# Side-chain replacements in a minibinder against an integrase SAM-like domain protein

The target is an integrase SAM-like N-terminal domain-containing protein from Bacillota, and the sequence used here may represent a single domain of it. Its binding site is formed by helices and adjoining loops, where aromatic side chains lie beside several acidic ones.

Target sequence: MKNRKRKGMNDMRVNVTKREKVYQYKFEIAKINGKRKFINKSGFRTKNEAYIAGMKAYEEYINGGVNKKTNMTYADYLDYWMSEYFEINFKYSTAKRYKETFKTIKAELGKYMLYSITPCLLNQALLKLSQKVKTNDSLRIYQKVIKSSFRDATNYFGFLKHNPAVELSIPRVLSYGLKKTE

Starting minibinder, 63 residues: MSEAEKEFIERSKKLGRRAFYRLLRALRREIRRASPEVRRELHLFVFEVYKSYKEFQREKAAQ

This is the structural model for those sequences.
Amino acid sequence: MKNRKRKGMNDMRVNVTKREKVYQYKFEIAKINGKRKFINKSGFRTKNEAYIAGMKAYEEYINGGVNKKTNMTYADYLDYWMSEYFEINFKYSTAKRYKETFKTIKAELGKYMLYSITPCLLNQALLKLSQKVKTNDSLRIYQKVIKSSFRDATNYFGFLKHNPAVELSIPRVLSYGLKKTE
Amino acid sequence: MSEAEKEFIERSKKLGRRAFYRLLRALRREIRRASPEVRRELHLFVFEVYKSYKEFQREKAAQ
Repeated sequence: MKNRKRKGMNDMRVNVTKREKVYQYKFEIAKINGKRKFINKSGFRTKNEAYIAGMKAYEEYINGGVNKKTNMTYADYLDYWMSEYFEINFKYSTAKRYKETFKTIKAELGKYMLYSITPCLLNQALLKLSQKVKTNDSLRIYQKVIKSSFRDATNYFGFLKHNPAVELSIPRVLSYGLKKTE
Repeated sequence: MSEAEKEFIERSKKLGRRAFYRLLRALRREIRRASPEVRRELHLFVFEVYKSYKEFQREKAAQ
């Protein structure tokens, strides 16, 4: 069966068509529930732009999606981040305390894929953590660790294109009832 | 991922702890020497090396 229409292009898995004044690329992906599914995108000014963009998107699809690692959970990332920075850059006593902090953060957020974590999810997680801790210092540590981990995932490692934790903050009403750690 | 990279990961995951962390430090030194254009890909590779080691050690401990 021929799965692709050729129109002056090489025999490729990416199909480009013209719609009004713009071009669209389209390619088939794996069936879902027995039905054929496609990825497409429109709005390209030229056929060559659409084709190049489509080839790039197709290669990203067959290589497992954005940033090449679809299996990078936040837990796996935190383990890696700790091994890169905390065990090398901090005293043993500080690293041990952060290890316990990571366990708590992983319990709340660790199962999510790193790239799927949104600002909304982070705010919800911080709210849930605020209901379980007894001290304001513990909550501030969680917030700081989360923000630092996403800053480095974006700026140092390049695993993320956008940092979801830029605006993460502790609402003042949540902090008033907590005790400081002695 | 290349066949050479897959073979490297398979060998590295079986290392003892001291040898593995020595390897990890060496890989990170190479990342610091690399051009900015390739560092992301190198970080992704070292992440895979680390994850494979952790998974292998966890599986071995569960036996």

Initially, the binder's third helix lays H43, L44, V46, F47 and Y50 across a target surface that includes M72, Y80, Y156, F157 and F159. Binder K51 on the same helix pairs with target D76, and R28 on helix 2 with target E84. All structures and changes in binding described here are computational predictions, with no laboratory measurement behind them. Each step modifies the best design so far, called the reference, and is compared with it.

## Step 1: F47L

The F47L variant is a poorer predicted binder and is set aside. In the reference, this helix 3 phenylalanine rests against target M72, D76 and Y80. The variant cannot be placed reliably, so its contacts are unknown, but leucine plausibly fills the space less well than a broad, flat ring.

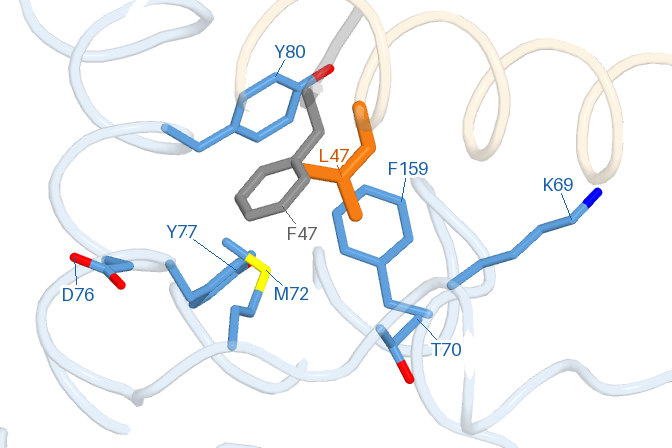
F47L among target residues including M72, D76 and Y80, with the old side chain in gray, the new one in orange and the target's residues in blue. Each close-up shows one of several predicted models, with close polar atoms joined by dashes; the text counts only contacts that most of the models share.

## Step 2: L44F/F47P

The calculation strongly disfavors L44F/F47P. Binder L44 normally meets target F159, one helical turn from F47, and no dependable arrangement emerges once both are replaced. Proline removes the ring and lacks the backbone hydrogen needed within a helix, making it a likely cause, although the bulkier residue at 44 may contribute.

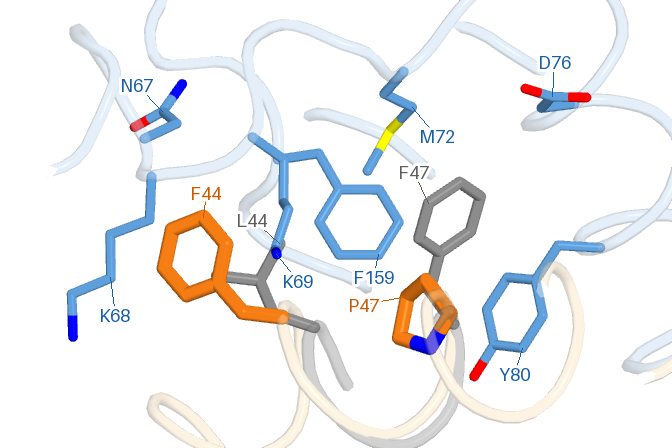
L44F/F47P laid onto the reference pose, near target M72, D76, Y80 and F159.

## Step 3: S2T/Y50F

With S2T/Y50F the modelled interface improves, and this design becomes the reference. Binder position 2 lies in a loop and makes no lasting contact in either form. On helix 3, F50 keeps the tyrosine's contacts with target D79, Y80 and S83, while binder F47 now also reaches target T70. The hydroxyl therefore appears dispensable, though the gain cannot be assigned to either replacement alone.

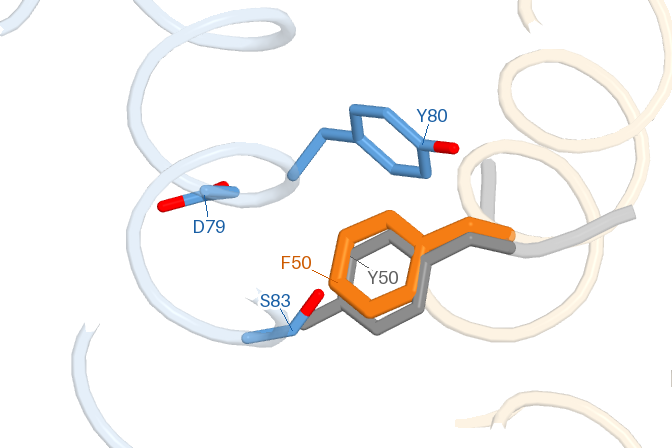
Y50F beside target D79, Y80 and S83.

## Step 4: F47L

Applied to the new reference, F47L is predicted to diminish binding sharply. Leucine retains target T70, M72 and Y80 but exchanges D76 for F159. The binder moves, and despite a new salt bridge from its K54 to target D79, its F50 leaves target S83. The ring at 47 may thus help to seat the whole helix.

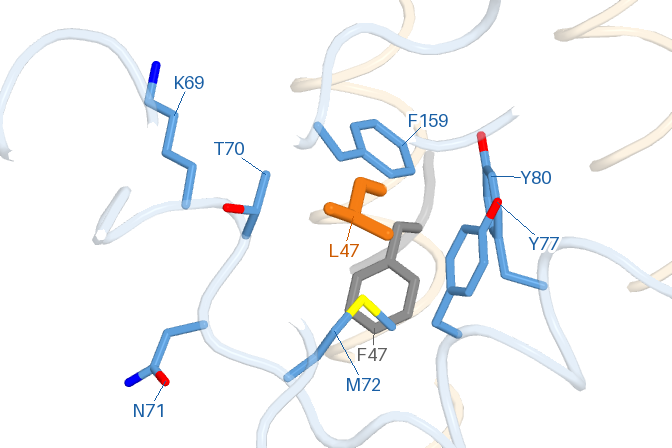
F47L with target residues including T70, M72, Y80 and F159.

## Step 5: R40F/F50Y

R40F/F50Y is disfavored by the calculation. Binder R40, on helix 3, donates hydrogen bonds to the target backbone at G65 and G158, whereas phenylalanine can only lie against target F157 and G158. The restored Y50 gains a hydrogen bond to target E87, but binder F47 loses target T70. Either the missing backbone bonds or the reversal at 50 could account for the decline.

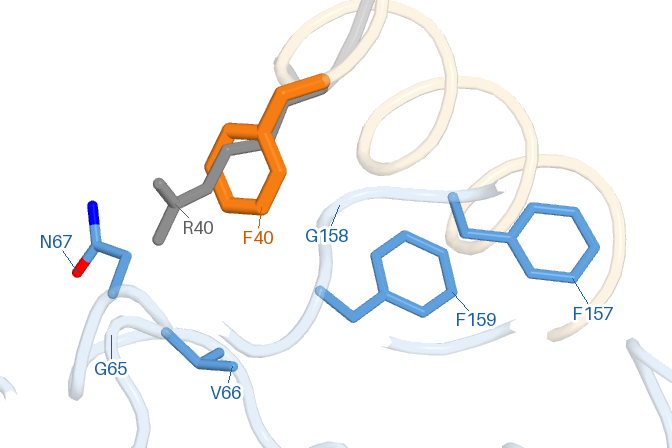
R40F near target G65, F157 and G158.

## Step 6: Y21N/F50N

The modelled interface deteriorates with Y21N/F50N. On helix 2, N21 gives up the tyrosine's marginal contact with target S83 and E87. The small, polar N50 only grazes target Y80, S83 and E84, and the binder settles differently, breaking the hydrogen bonds from its R28 to target S83. Lost aromatic surface at 50 is a plausible contributor.

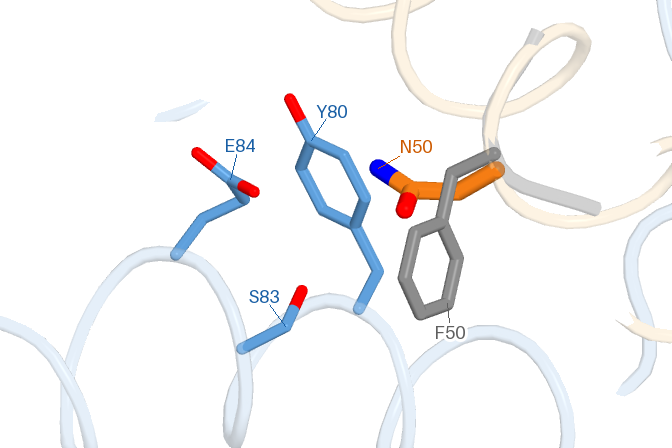
F50N beside target Y80, S83 and E84, with the old binder laid onto the new pose.

## Step 7: F50V

F50V yields a much poorer predicted binder. The ring that covered target D79, Y80 and S83 is gone, and the calculation finds no trustworthy placement. Hydrophobicity alone seems insufficient here, since valine is short and its branching near the backbone suits helices poorly.

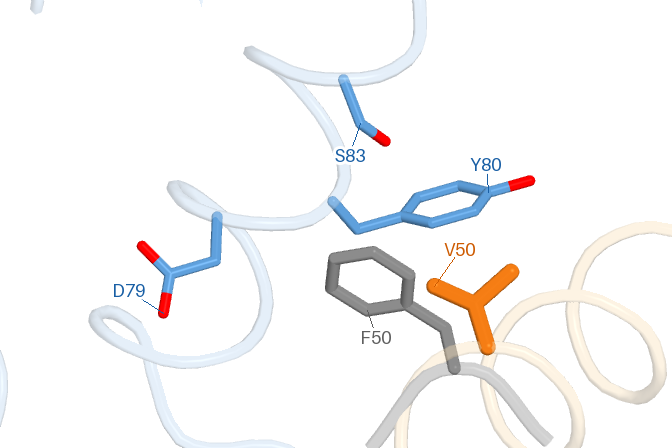
F50V with target D79, Y80 and S83.

## Step 8: R28L/L44I

Together, R28L/L44I are predicted to diminish binding greatly. Binder L28 still touches target Y80, S83 and E84 but cannot reproduce arginine's hydrogen bonds to S83 or its salt bridge to E84. Binder I44 scarcely reaches target F159, and in the altered pose K51 separates from target D76. The damage may originate at either position.

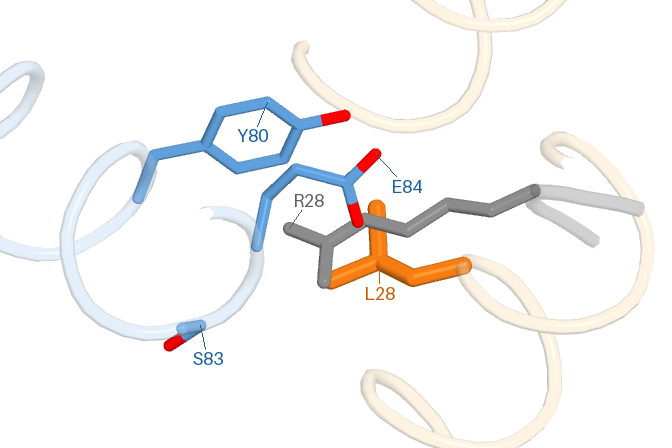
R28L beside target Y80, S83 and E84.

## Step 9: K60R

K60R leaves predicted binding essentially unchanged and is not retained. Near the end of helix 3, neither side chain engages the target consistently, and the positive charge is conserved.

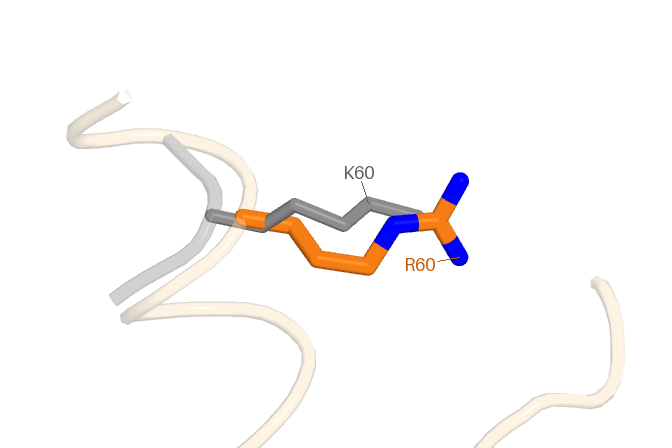
K60R, with no target residue close enough to be drawn.

## Step 10: R40Q/F47Y

R40Q/F47Y gives a poorer predicted binder. Glutamine stays against target G158 but loses the backbone hydrogen bonds to G65 and G158. Tyrosine keeps target M72, D76 and Y80 but loses T70 as the binder shifts. The shorter reach at 40 and an added hydroxyl in largely nonpolar surroundings at 47 are both possible explanations.

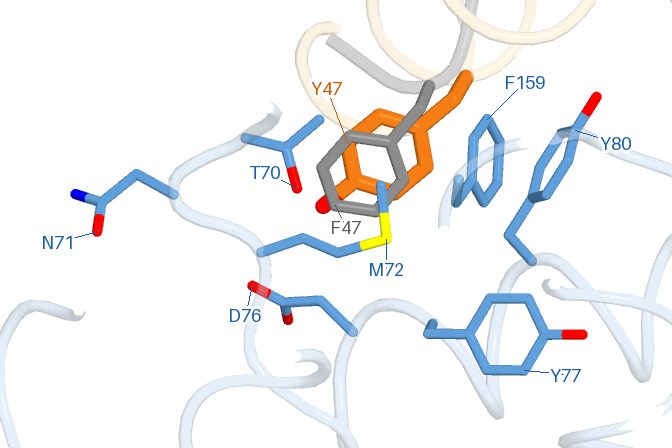
F47Y among target residues including T70, M72, D76 and Y80.

## Step 11: R32K/K51F

With R32K/K51F, the modelled interface deteriorates markedly. Binder position 32, on helix 2, has no persistent partner before or after. F51 remains against target D76 but forfeits lysine's salt bridge to it and the hydrogen bond to the N71 backbone, while the displaced binder's F47 loses target T70. A nonpolar ring is probably a poor match for these oxygen atoms, although K51F is not tested alone.

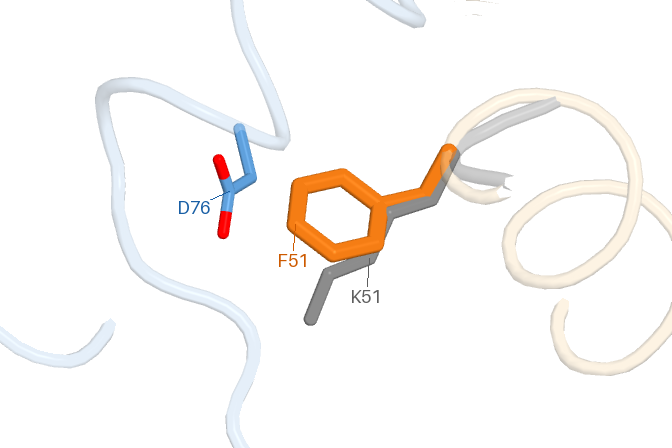
K51F beside target D76, with the old binder laid onto the new pose.

## Step 12: E41S/F47S

E41S/F47S is heavily disfavored by the calculation. In the reference, E41 on helix 3 only brushes target N67, whereas F47 nestles among T70, M72, D76 and Y80. The variant has no reliable pose to inspect, but the result agrees with the earlier losses of the ring at 47.

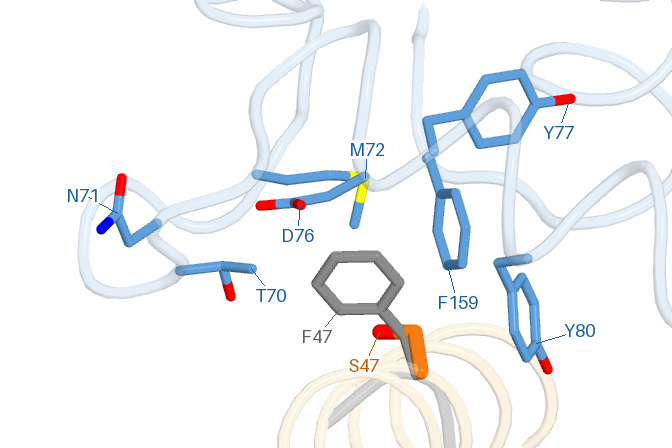
F47S laid onto the reference pose, near target T70, M72, D76 and Y80.

## Step 13: R28F/V46T

R28F/V46T is predicted to boost binding, and both replacements join the reference. F28 surrenders arginine's polar bonds but lies against target Y80, S83 and E84, while T46 on helix 3 preserves valine's contact with Y80. Binder H43 gains hydrogen bonds to target Y80 and R39 meets target Y156, although K51 sits less snugly against D76. A broad ring may compensate for the lost bonds better than the leucine of step 8, but the accompanying replacements differ, so this remains an inference.

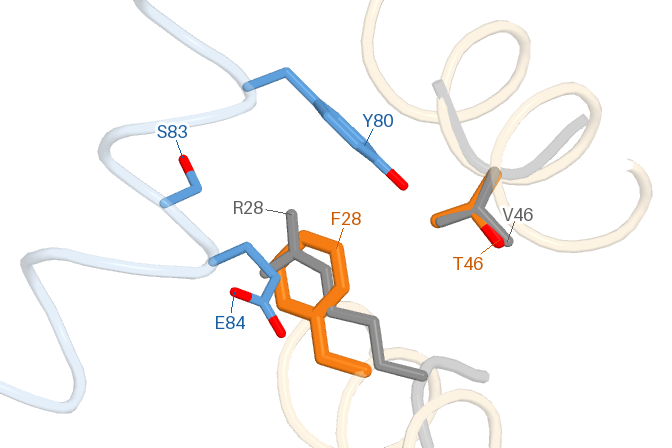
R28F/V46T with target Y80, S83 and E84.

## Step 14: I31A

The calculation favors I31A, which is carried forward. Both side chains at this helix 2 position only skim target Y156, so their own contacts do not explain the gain. The binder readjusts, however, bringing its F28 onto target I88 and its R32 onto Y156. Removing bulk may let helix 2 settle more closely.

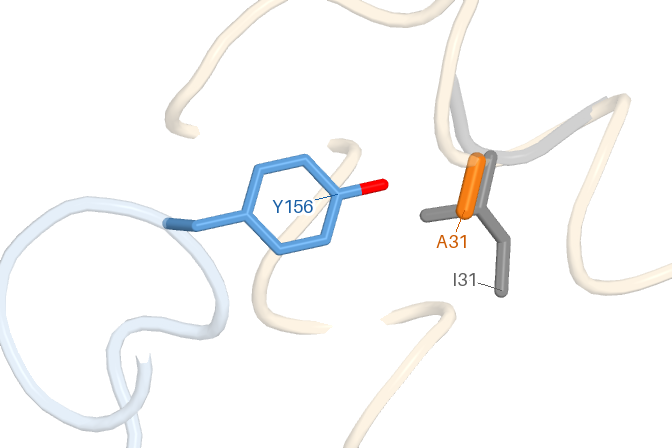
I31A beside target Y156, with the old binder laid onto the new pose.

## Step 15: V38N/A62K

V38N/A62K is neither favored nor disfavored, and the reference stands. On helix 3, position 38 loses a faint contact with target A30, while position 62 stays clear of the interface. The binder moves and its R32 leaves target Y156, at no evident net cost.

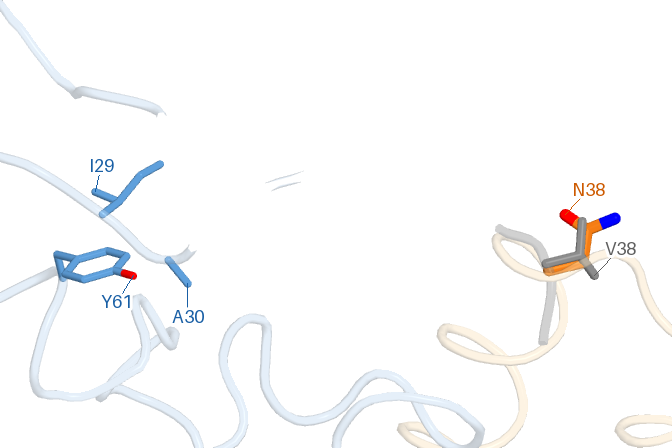
V38N near target I29, A30 and Y61.

## Step 16: V38K/L42M

Predicted binding holds level with V38K/L42M, which is not adopted. Binder position 38 again loses its glancing contact with target A30, and position 42 on the same helix has no regular partner in either form. A new hydrogen bond from binder R25 to the backbone of target E87 brings no clear advantage.

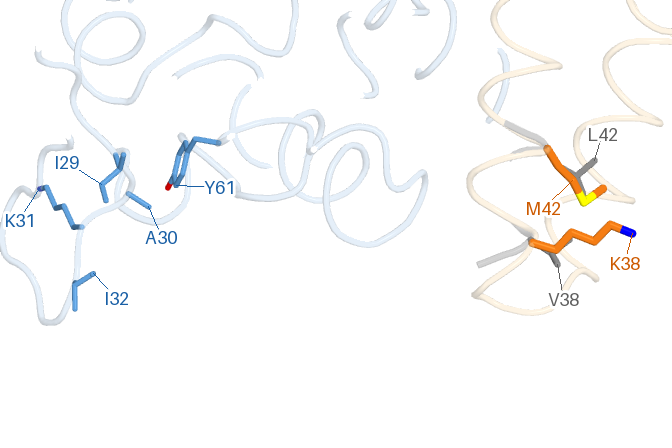
V38K/L42M near target residues including A30, K31 and Y61.

## Step 17: L44V

L44V makes a poorer predicted binder. Valine hardly reaches target F159, against which leucine rests. The binder repositions and picks up other contacts, but its R40 and H43 lose hydrogen bonds to target G158 and Y156, respectively, and its F50 leaves S83. Isoleucine also withdraws from F159 in step 8, suggesting that leucine's shape matters as well as its hydrophobicity.

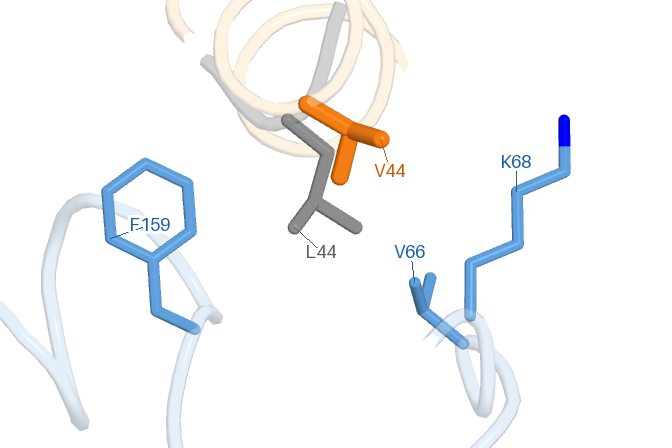
L44V with target V66, K68 and F159.

## Step 18: Y21K/L42G

Y21K/L42G makes little difference to predicted binding and is not kept. K21 replaces tyrosine's packing against target E87 with a salt bridge, binder K54 pairs with target D79, and position 42 remains out of contact. Exposed charge pairs may add little, or glycine's flexibility within the helix may offset them.

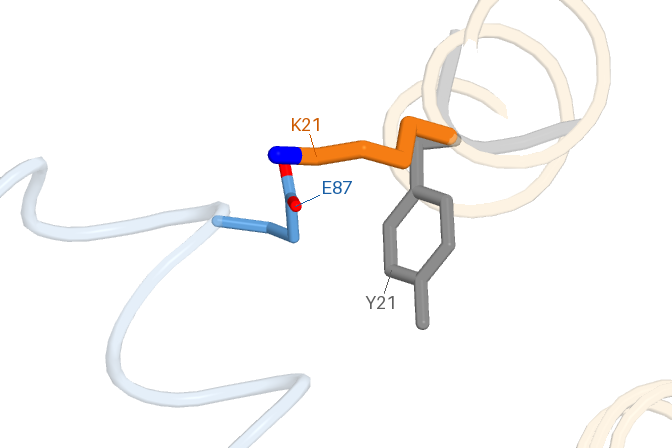
Y21K beside target E87.

## The resulting design: S2T/R28F/I31A/V46T/Y50F

The best design overall is the reference established in step 14, a far better predicted binder than the start, with a confidently modelled interface.

Final sequence: MTEAEKEFIERSKKLGRRAFYRLLRALFREARRASPEVRRELHLFTFEVFKSYKEFQREKAAQ

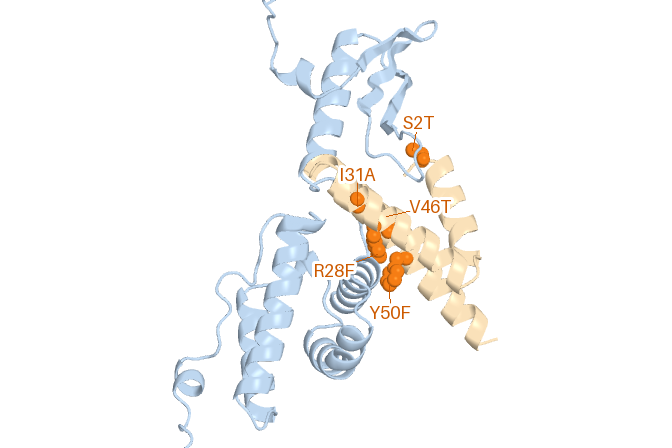
The whole final complex, with the target in pale blue, the binder in pale orange and the side chains that differ from the start as orange spheres.

## What the target asks of a binder

The predictions favor an aromatic core around target Y80. Binder F47 covers target T70, M72, D76 and Y80, F50 covers D79, Y80 and S83, and F28 extends the contact to E84, E87 and I88. Leucine at binder position 44 reaches target F159. Binder H43 hydrogen-bonds to target Y80 and Y156, although no replacement tests its importance.

Around this core, the favored designs keep long, positively charged hydrogen-bond donors: R40 for the target backbone at G158, and K51 for D76 and the N71 backbone. Both are replaced only in combination, so their roles are inferred. Alanine is preferred to isoleucine at binder position 31, threonine is accommodated at 46, and positions 38, 42, 60 and 62 tolerate the replacements tried.

The predictions argue against smaller, nonaromatic residues at 47 or 50, branching close to the backbone at 44, and proline within the contact helix. More tentatively, they also argue against removing the positive charge at 40 or 51.